# Editing a minibinder against a PilT domain-containing protein

The target was a PilT domain-containing protein from *Glycocaulis alkaliphilus*.

Target sequence, possibly a single domain: MLDASVAIAWVLPSQSTPATQKLLAQSDEYELAAPYIFGWEVGNQFVRFSRRGLIYQDALDGLDALGIRYFAPASIDDTLASGQGALAANLSLFDFAYLSLAVTLDAPLASRDAGLLAACEALGAPFIDLR

Starting binder sequence: LSHVLALVSFELRKRQIEGGIGDAEVELAALEAAARAAGISPSDPVYAKRRRRIKNWIRRLKRLYPEIDEGDRRDRRRRRQ

Computed backbone of the complex, before any changes:
């Protein structure tokens, strides 16, 4: 399971790190998954970077090549009901969407986001630090 | 980890996984249709690997939530009768 920060690092060479490149080289050994909020977050970053010269379609093609499996909430009611868990975990609903999907899939959360990684550590949820 | 599981209701998790299985089944059907249209052999190594990877993913999701697979078997039996 991955967050937007990892996908951005893979699509944009200027954001690449040794850790992100090592995991990408092993892509045949795992599946990638993300919650639907990931699309809004990554898309927003691609829009911002496109104002500074990124070719938006090239970024979309790079993202598509990763073969990410997206998981939508079944309904808006399910999205809003998950807010109880976000409150209990002391997370934003956006951050809880990533954590809850990782737990649902019984898979580690891969991230470069310090806040999200700290939440995984505090809750004992498996994670992959790609900073 | 059990702490986080207590924060995420089973029914919410189940419904989300049901959607993921459905999407993967659509992906599999689309892959198979595209291969037929392109005349790709079922034994083609690239095609066979992609097909197996999707099927393994569906199997993994069903193993996490076996209630989904059990319900699907009951529904298939009813429609065949």
């Amino acid at each position: 399971m991955l967050d937007a920060s990892v996908a951005i690092a893979w699509v944009l060479p200027s954001q690449s790190t040794p850790a992100t490149q090592k995991l990408l080289a092993q892509s045949d050994e795992y599946e990638l998954a993300a919650p639907y909020i990931f699309g809004w977050e990554v898309g927003n970053q691609f829009v911002r970077f496109s104002r500074r010269g990124l070719i938006y379609q090239d970024a979309l093609d790079g993202l598509d090549a990763l073969g990410i499996r997206y998981f939508a909430p079944a309904s808006i009611d399910d999205t809003l009901a998950s807010g109880q868990g976000a409150l209990a975990a002391n997370l934003s609903l956006f951050d809880f969407a990533y954590l809850s999907l990782a737990v649902t899939l019984d898979a580690p959360l891969a991230s470069r986001d310090a806040g999200l990684l700290a939440a995984c550590e505090a809750l004992g949820a498996p994670f992959i630090d790609l900073r | 980890l059990s702490h986080v599981l207590a924060l995420v209701s089973f029914e919410l998790r189940k419904r989300q996984i049901e959607g993921g299985i459905g999407d993967a089944e659509v992906e599999l059907a689309a892959l198979e249709a595209a291969a037929r249209a392109a005349g790709i052999s079922p034994s083609d190594p690239v095609y066979a690997k992609r097909r197996r990877r999707i099927k393994n993913w569906i199997r993994r999701l069903k193993r996490l939530y076996p209630e989904i697979d059990e319900g699907d078997r009951r529904d298939r039996r009813r429609r065949r009768q």

Every structure and binding outcome described here was computationally predicted, not measured.

## Trial 1: Glu7 and Met17

The binder received glutamate in place of Leu7, which lay against target Ala88, Ala89 and Phe96, and methionine in place of Ile17, which met target Thr104. Following these edits, the complex showed essentially unchanged predicted binding, and the starting sequence remained the working design.

Glu7 found no stable partner, and binder Val4 lost hydrophobic contacts. However, Met17 reached target Leu105 as well as Thr104, and binder Leu12 gained target Ala81 and Ser82, perhaps offsetting the losses.

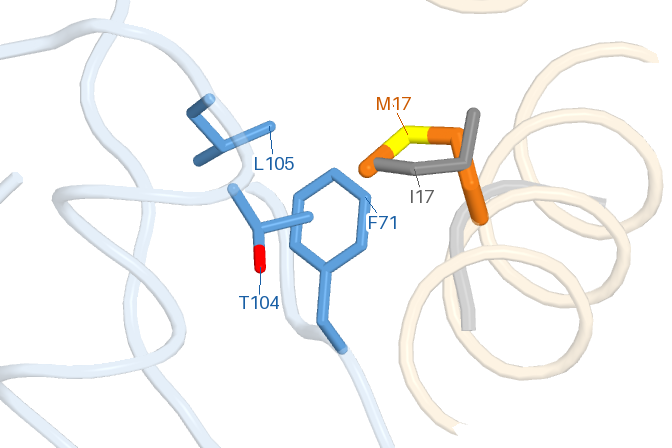
Methionine (orange) in place of binder Ile17 (gray), with target Phe71, Thr104 and Leu105 (blue). Only one of the repeated predictions is pictured each time, with dashes for its possible hydrogen bonds; only those that persist from model to model count as bonds in the text.

## Trial 2: Phe12 and Lys61

Phenylalanine went in place of binder Leu12, which rested on target Asp78, and lysine in place of Leu61, which contacted target Phe71. Carrying both, the binder was predicted to attach far less firmly, and they were dropped.

No reliable binding arrangement emerged. Crowding by the new ring or an added charge beside target Phe71 could have been responsible.

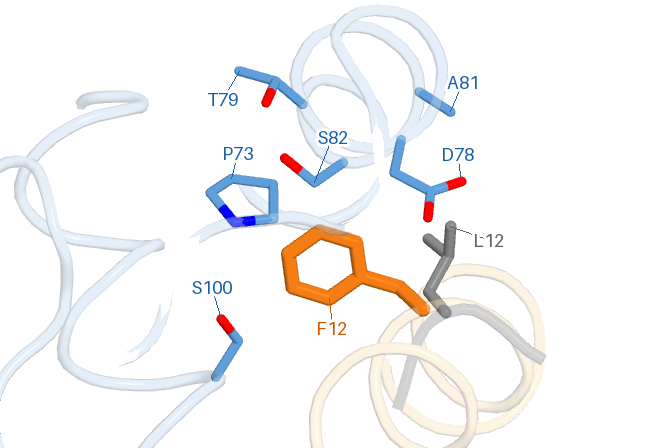
Phenylalanine in place of binder Leu12, with target residues including Asp78, Ala81 and Ser82.

## Trial 3: Thr54 and Ala70

The binder's third helix took threonine in place of Ile54, which grazed target Arg69, and alanine in place of Glu70, which had no lasting target contact. The pair was favorable for predicted binding and entered the working design.

Neither position changed its contacts. Binder Trp57 gained target Leu105, while packing against target Ala88 and Glu31 was lost. These shifts did not clearly explain the gain.

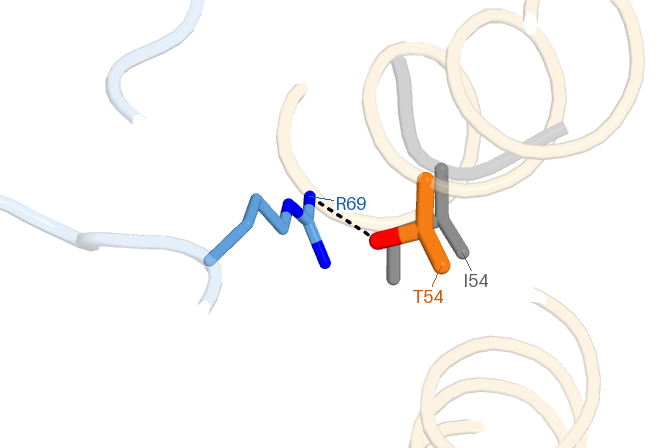
Threonine in place of binder Ile54, with target Arg69.

## Trial 4: Phe61 and His64

Phenylalanine in place of binder Leu61 and histidine in place of Leu64 altered side chains that covered target Phe71 and Leu105, respectively. The edits made the binder bind worse in the prediction and were discarded.

Phe61 kept its partner, but His64 met target Asp106 instead. Despite new contacts elsewhere, binder Leu7 left target Phe96, and binder Arg53 lost its bonds to target Tyr30 and Glu31. The rings may have fitted less well than the leucines, shifting the interface.

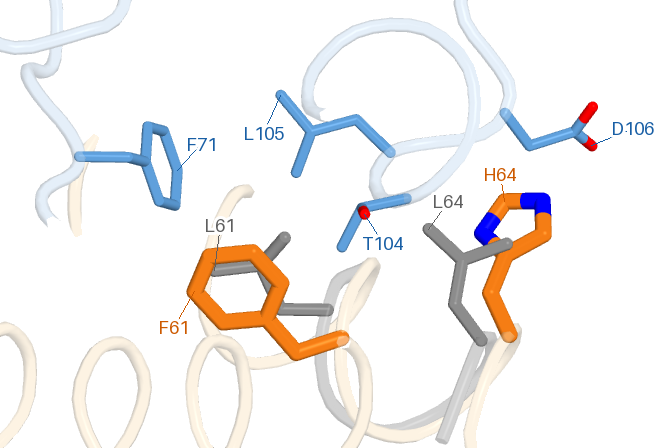
Phenylalanine in place of binder Leu61 and histidine in place of Leu64, with target Phe71, Leu105 and Asp106.

## Trial 5: Ala15 and Arg49

Alanine went in place of binder Arg15, which touched target Ala74 and formed a salt bridge with Asp78. Arginine went in place of binder Lys49, which paired with target Asp28. Following these edits, the complex showed impaired predicted binding, so neither was kept.

Arg49 preserved its salt bridge, whereas Ala15 only skimmed the target. Losing the charge pair with target Asp78 was the likelier cause.

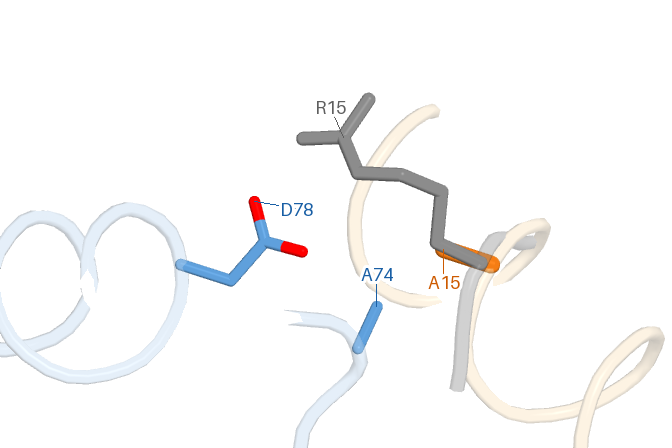
Alanine in place of binder Arg15, with target Ala74 and Asp78.

## Trial 6: Tyr13 and Ile20

The binder's second helix took tyrosine in place of Arg13, which leaned on target Thr104, and isoleucine in place of Gly20, which just reached target Phe71. Carrying these, the binder was expected to attach far less firmly, and the working design stood.

The variant could not be placed with confidence. A branched side chain may have lacked room where glycine had been, though the tyrosine could also have interfered.

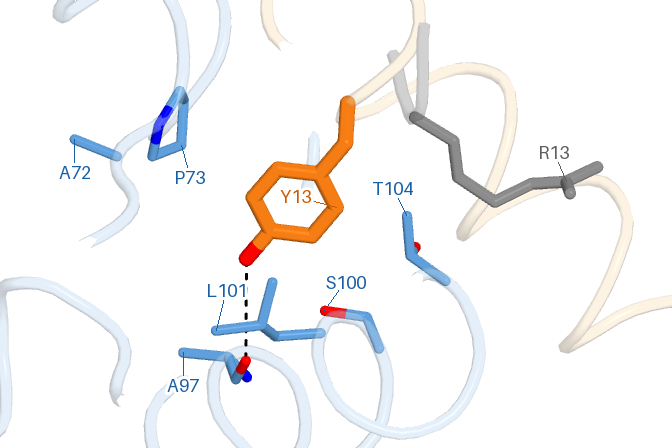
Tyrosine in place of binder Arg13, with target residues including Ser100, Leu101 and Thr104.

## Trial 7: Pro27 and Gln60

Proline went in place of binder Glu27, the salt-bridge partner of target Arg69. Glutamine went in place of binder Arg60, then lightly touching target Leu105, Asp106 and Ala107. The pair was strongly unfavorable for predicted binding and was dropped.

The modelled complex was too uncertain to assign contacts. Proline lacks a backbone hydrogen-bond donor and plausibly disrupted the second helix, but its effect was not isolated.

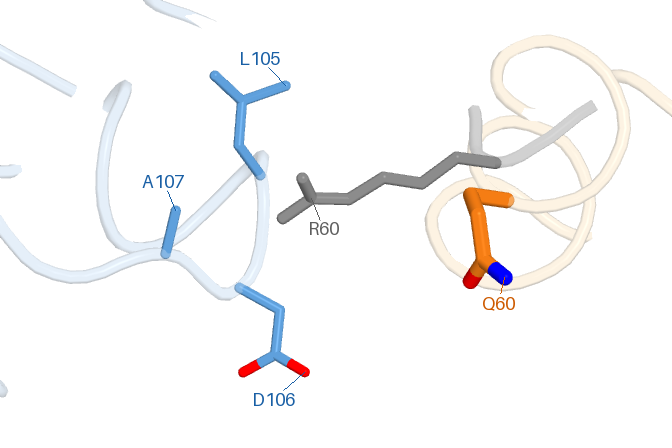
Glutamine in place of binder Arg60, overlaid on the earlier design's pose, with target Leu105, Asp106 and Ala107.

## Trial 8: Pro3 and Glu5

The binder's first helix took proline in place of His3, which brushed target Leu123, and glutamate in place of Leu5, which sat against target Val103. Together they made the binder bind better in the prediction and joined the working design.

Pro3 held no persistent contact, and Glu5 still met target Val103, leaving the gain unexplained by contacts. Proline and glutamate both tend to suit the beginning of a helix, which may have helped.

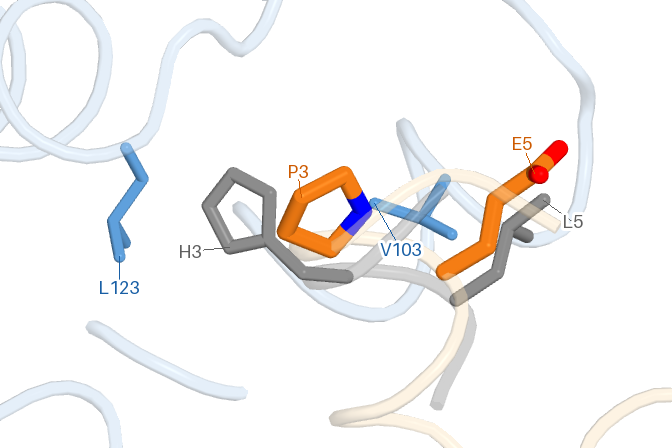
Proline in place of binder His3 and glutamate in place of Leu5, with target Val103 and Leu123.

## Trial 9: Val17 and Lys27

Valine went in place of binder Ile17, then contacting target Phe71 and Thr104, and lysine in place of binder Glu27, which paired with target Arg69. Following these edits, predicted binding was about the same, and they were not adopted.

Val17 only grazed target Thr104, Lys27 brushed target Tyr70, and binder Trp57 lost target Leu105. With even a charge reversal tolerated, the salt bridge to target Arg69 appeared dispensable.

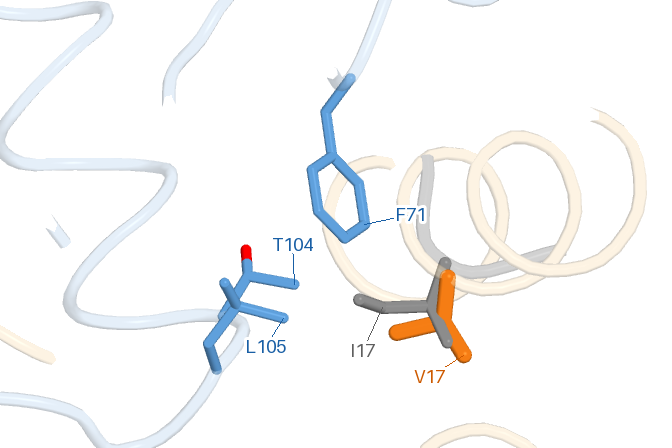
Valine in place of binder Ile17, with target Phe71, Thr104 and Leu105.

## Trial 10: Ser7 and Leu16

Serine went in place of binder Leu7, which nestled against target Ala89, Phe96 and Leu123. Leucine went in place of binder Gln16, which contacted target Phe71 and Ala72 and hydrogen-bonded to the latter's backbone. Carrying both, the binder was predicted to attach less firmly, and neither was retained.

Ser7 met target Gly85 and Phe96, while Leu16 made only glancing contacts. Since position 7 had tolerated glutamate, leucine's inability to replace the glutamine hydrogen bond seemed the likelier cost.

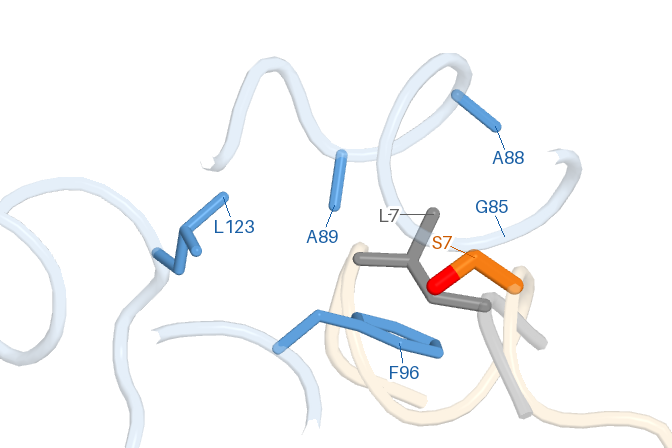
Serine in place of binder Leu7, with target residues including Gly85, Ala89 and Phe96.

## Trial 11: Gln13 and Arg57

The binder received glutamine in place of Arg13, which touched target Thr104, and arginine in place of Trp57, which spanned target Glu31, Arg69, Phe71 and Leu105. The pair was unfavorable for predicted binding and was set aside.

Gln13 kept its contact. Arg57 retained only target Arg69, bringing like charges together, and binder Arg53 lost bonds to target Ser27 and Asp28. Repulsion and loss of the broad aromatic surface probably contributed.

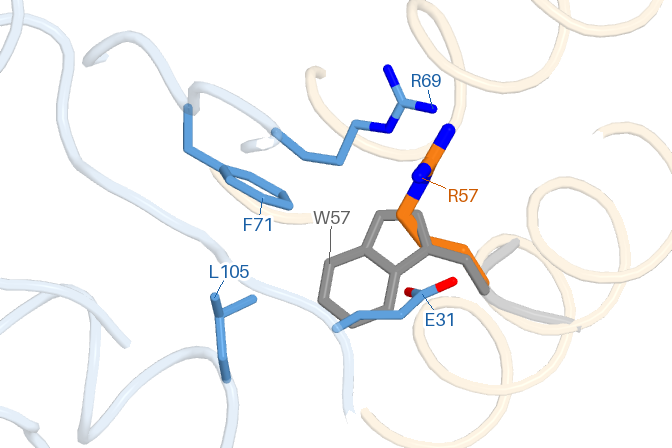
Arginine in place of binder Trp57, with target Glu31, Arg69, Phe71 and Leu105.

## Trial 12: Ser11 and Glu62

Serine went in place of binder Glu11 and glutamate in place of Lys62; neither original residue consistently touched the target. The edits made the binder bind better in the prediction and were carried forward.

The new residues also stayed off the target, while binder Arg15 added packing against target Asp78. An indirect effect through the binder's charge distribution was possible, but the contacts gave no firm explanation.

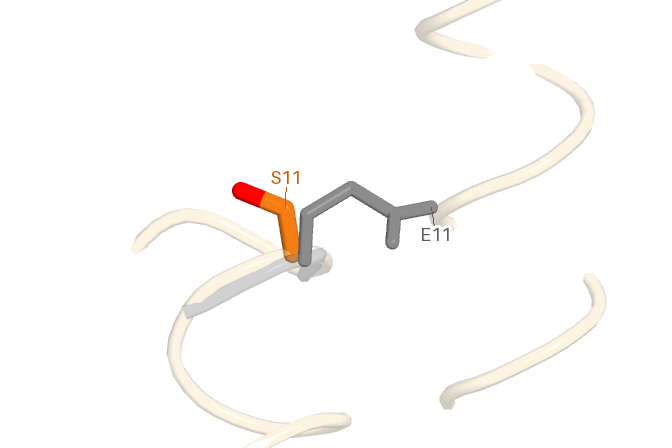
Serine in place of binder Glu11, with no target residue near enough to draw.

## Trial 13: Thr15 and Leu60

Threonine went in place of binder Arg15, which lay on target Ala74 and paired with Asp78. Leucine went in place of binder Arg60, which hydrogen-bonded to the backbone of target Leu105. Following these edits, the complex showed severely impaired predicted binding, and both were rejected.

Thr15 kept only target Ala74, Leu60 had no stable contact, and binder Arg53 lost its hydrogen bond to the backbone of target Asp28. Neither replacement offered arginine's long, charged reach, a likely reason for the decline.

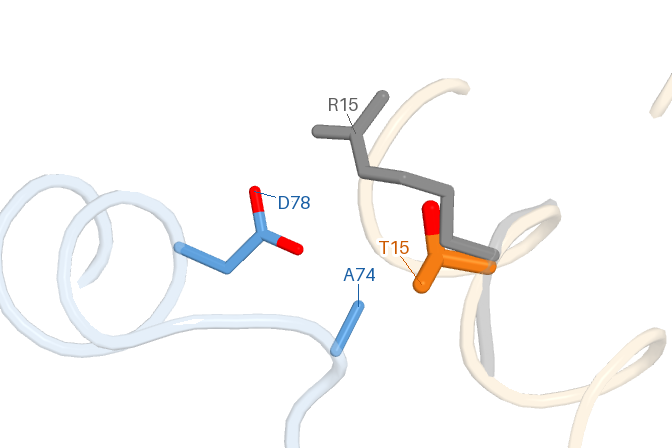
Threonine in place of binder Arg15, with target Ala74 and Asp78.

## Trial 14: Ser20 and Asp27

The binder took serine in place of Gly20, which skimmed target Phe71, and aspartate in place of Glu27, which paired with target Arg69. Carrying these, it was expected to attach far less firmly, so the working design was unchanged.

Asp27 lost steady contact. Ser20 pressed on target Phe71, while binder Leu61 lost that ring. Because the salt bridge had seemed dispensable, crowding at position 20 was the more plausible cause.

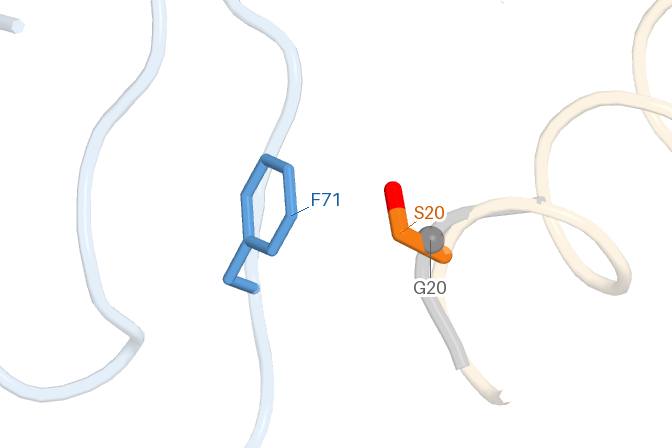
Serine in place of binder Gly20, with target Phe71.

## Trial 15: Lys13 and Asp27

Lysine went in place of binder Arg13, then against target Val103 and Thr104, and aspartate again in place of binder Glu27, the partner of target Arg69. The pair was roughly neutral for predicted binding and was not kept.

Lys13 retained target Thr104. Asp27 scarcely reached target Arg69, which gained a hydrogen bond with binder Thr54. Tolerance of aspartate here further implicated Ser20 in the preceding trial.

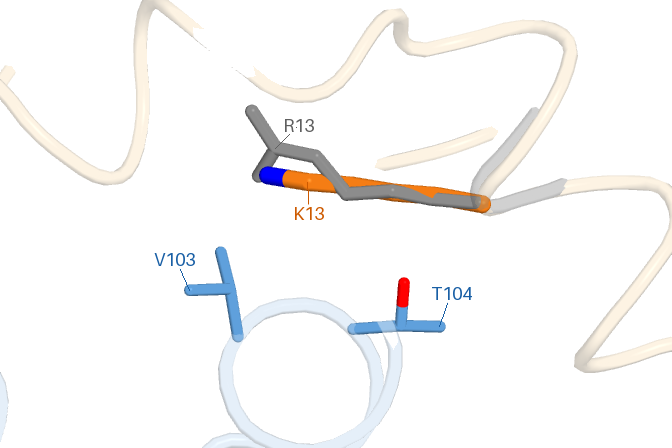
Lysine in place of binder Arg13, with target Val103 and Thr104.

## Trial 16: Tyr4 and Asn20

Tyrosine went in place of binder Val4, which sat among target Leu99, Val103, Leu123 and Ala125. Asparagine went in place of binder Gly20, at the edge of target Phe71. The edits made the binder bind far worse in the prediction and were dropped.

Tyr4 exchanged target Leu99 and Leu123 for Gly124 and Pro126, and Asn20 lay against target Phe71. Binder Arg15 lost target Ala74, and binder Arg53 lost bonds to target Ser27 and Asp28. Either larger side chain could have displaced the binder.

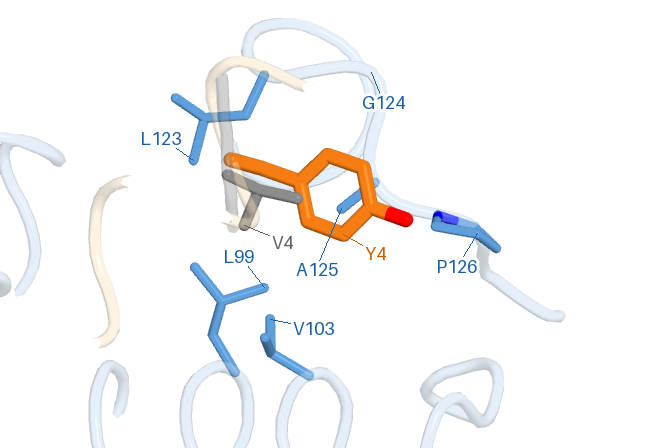
Tyrosine in place of binder Val4, with target Leu99, Val103 and Leu123 through Pro126.

## The final design

The best design came from trial 12 and combined Pro3, Glu5, Ser11, Thr54, Glu62 and Ala70. Its predicted binding was far better than the starting binder's, and its interface was modelled with confidence.

Final binder sequence: LSPVEALVSFSLRKRQIEGGIGDAEVELAALEAAARAAGISPSDPVYAKRRRRTKNWIRRLERLYPEIDAGDRRDRRRRRQ

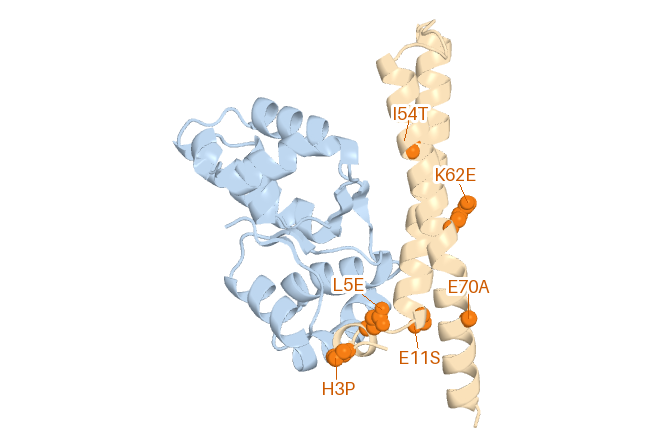
The final complex, with the target pale blue, the binder pale orange and side chains differing from the start as orange spheres.

## What the predictions favored

The predictions favored keeping the original interface and adjusting its periphery, where all the retained edits lay. Because edits came in pairs, individual roles remained inferences.

The favored binder covered target Phe71 and Leu105 with a broad aromatic residue, Trp57, alongside aliphatic Leu61 and Leu64. Compact binder Val4 filled the patch around target Leu99 and Leu123.

Long, positive side chains suited the target's acids and exposed backbone: binder Arg15 paired with target Asp78, binder Lys49 with target Asp28, and binder Arg53 with target Asp28 and Glu31, while binder Arg60 reached the backbone of target Leu105. Binder Gln16 supplied a hydrogen bond, to target Thr104 in the final model.

Binder position 17 tolerated other hydrophobic residues, and position 27 did not appear to need its salt bridge. The predictions disfavored variants that shortened Arg15, put positive charge at 57 or 61, or placed proline within the second helix. Every variant replacing binder Gly20 fared far worse, suggesting that target Phe71 needed the room left by glycine.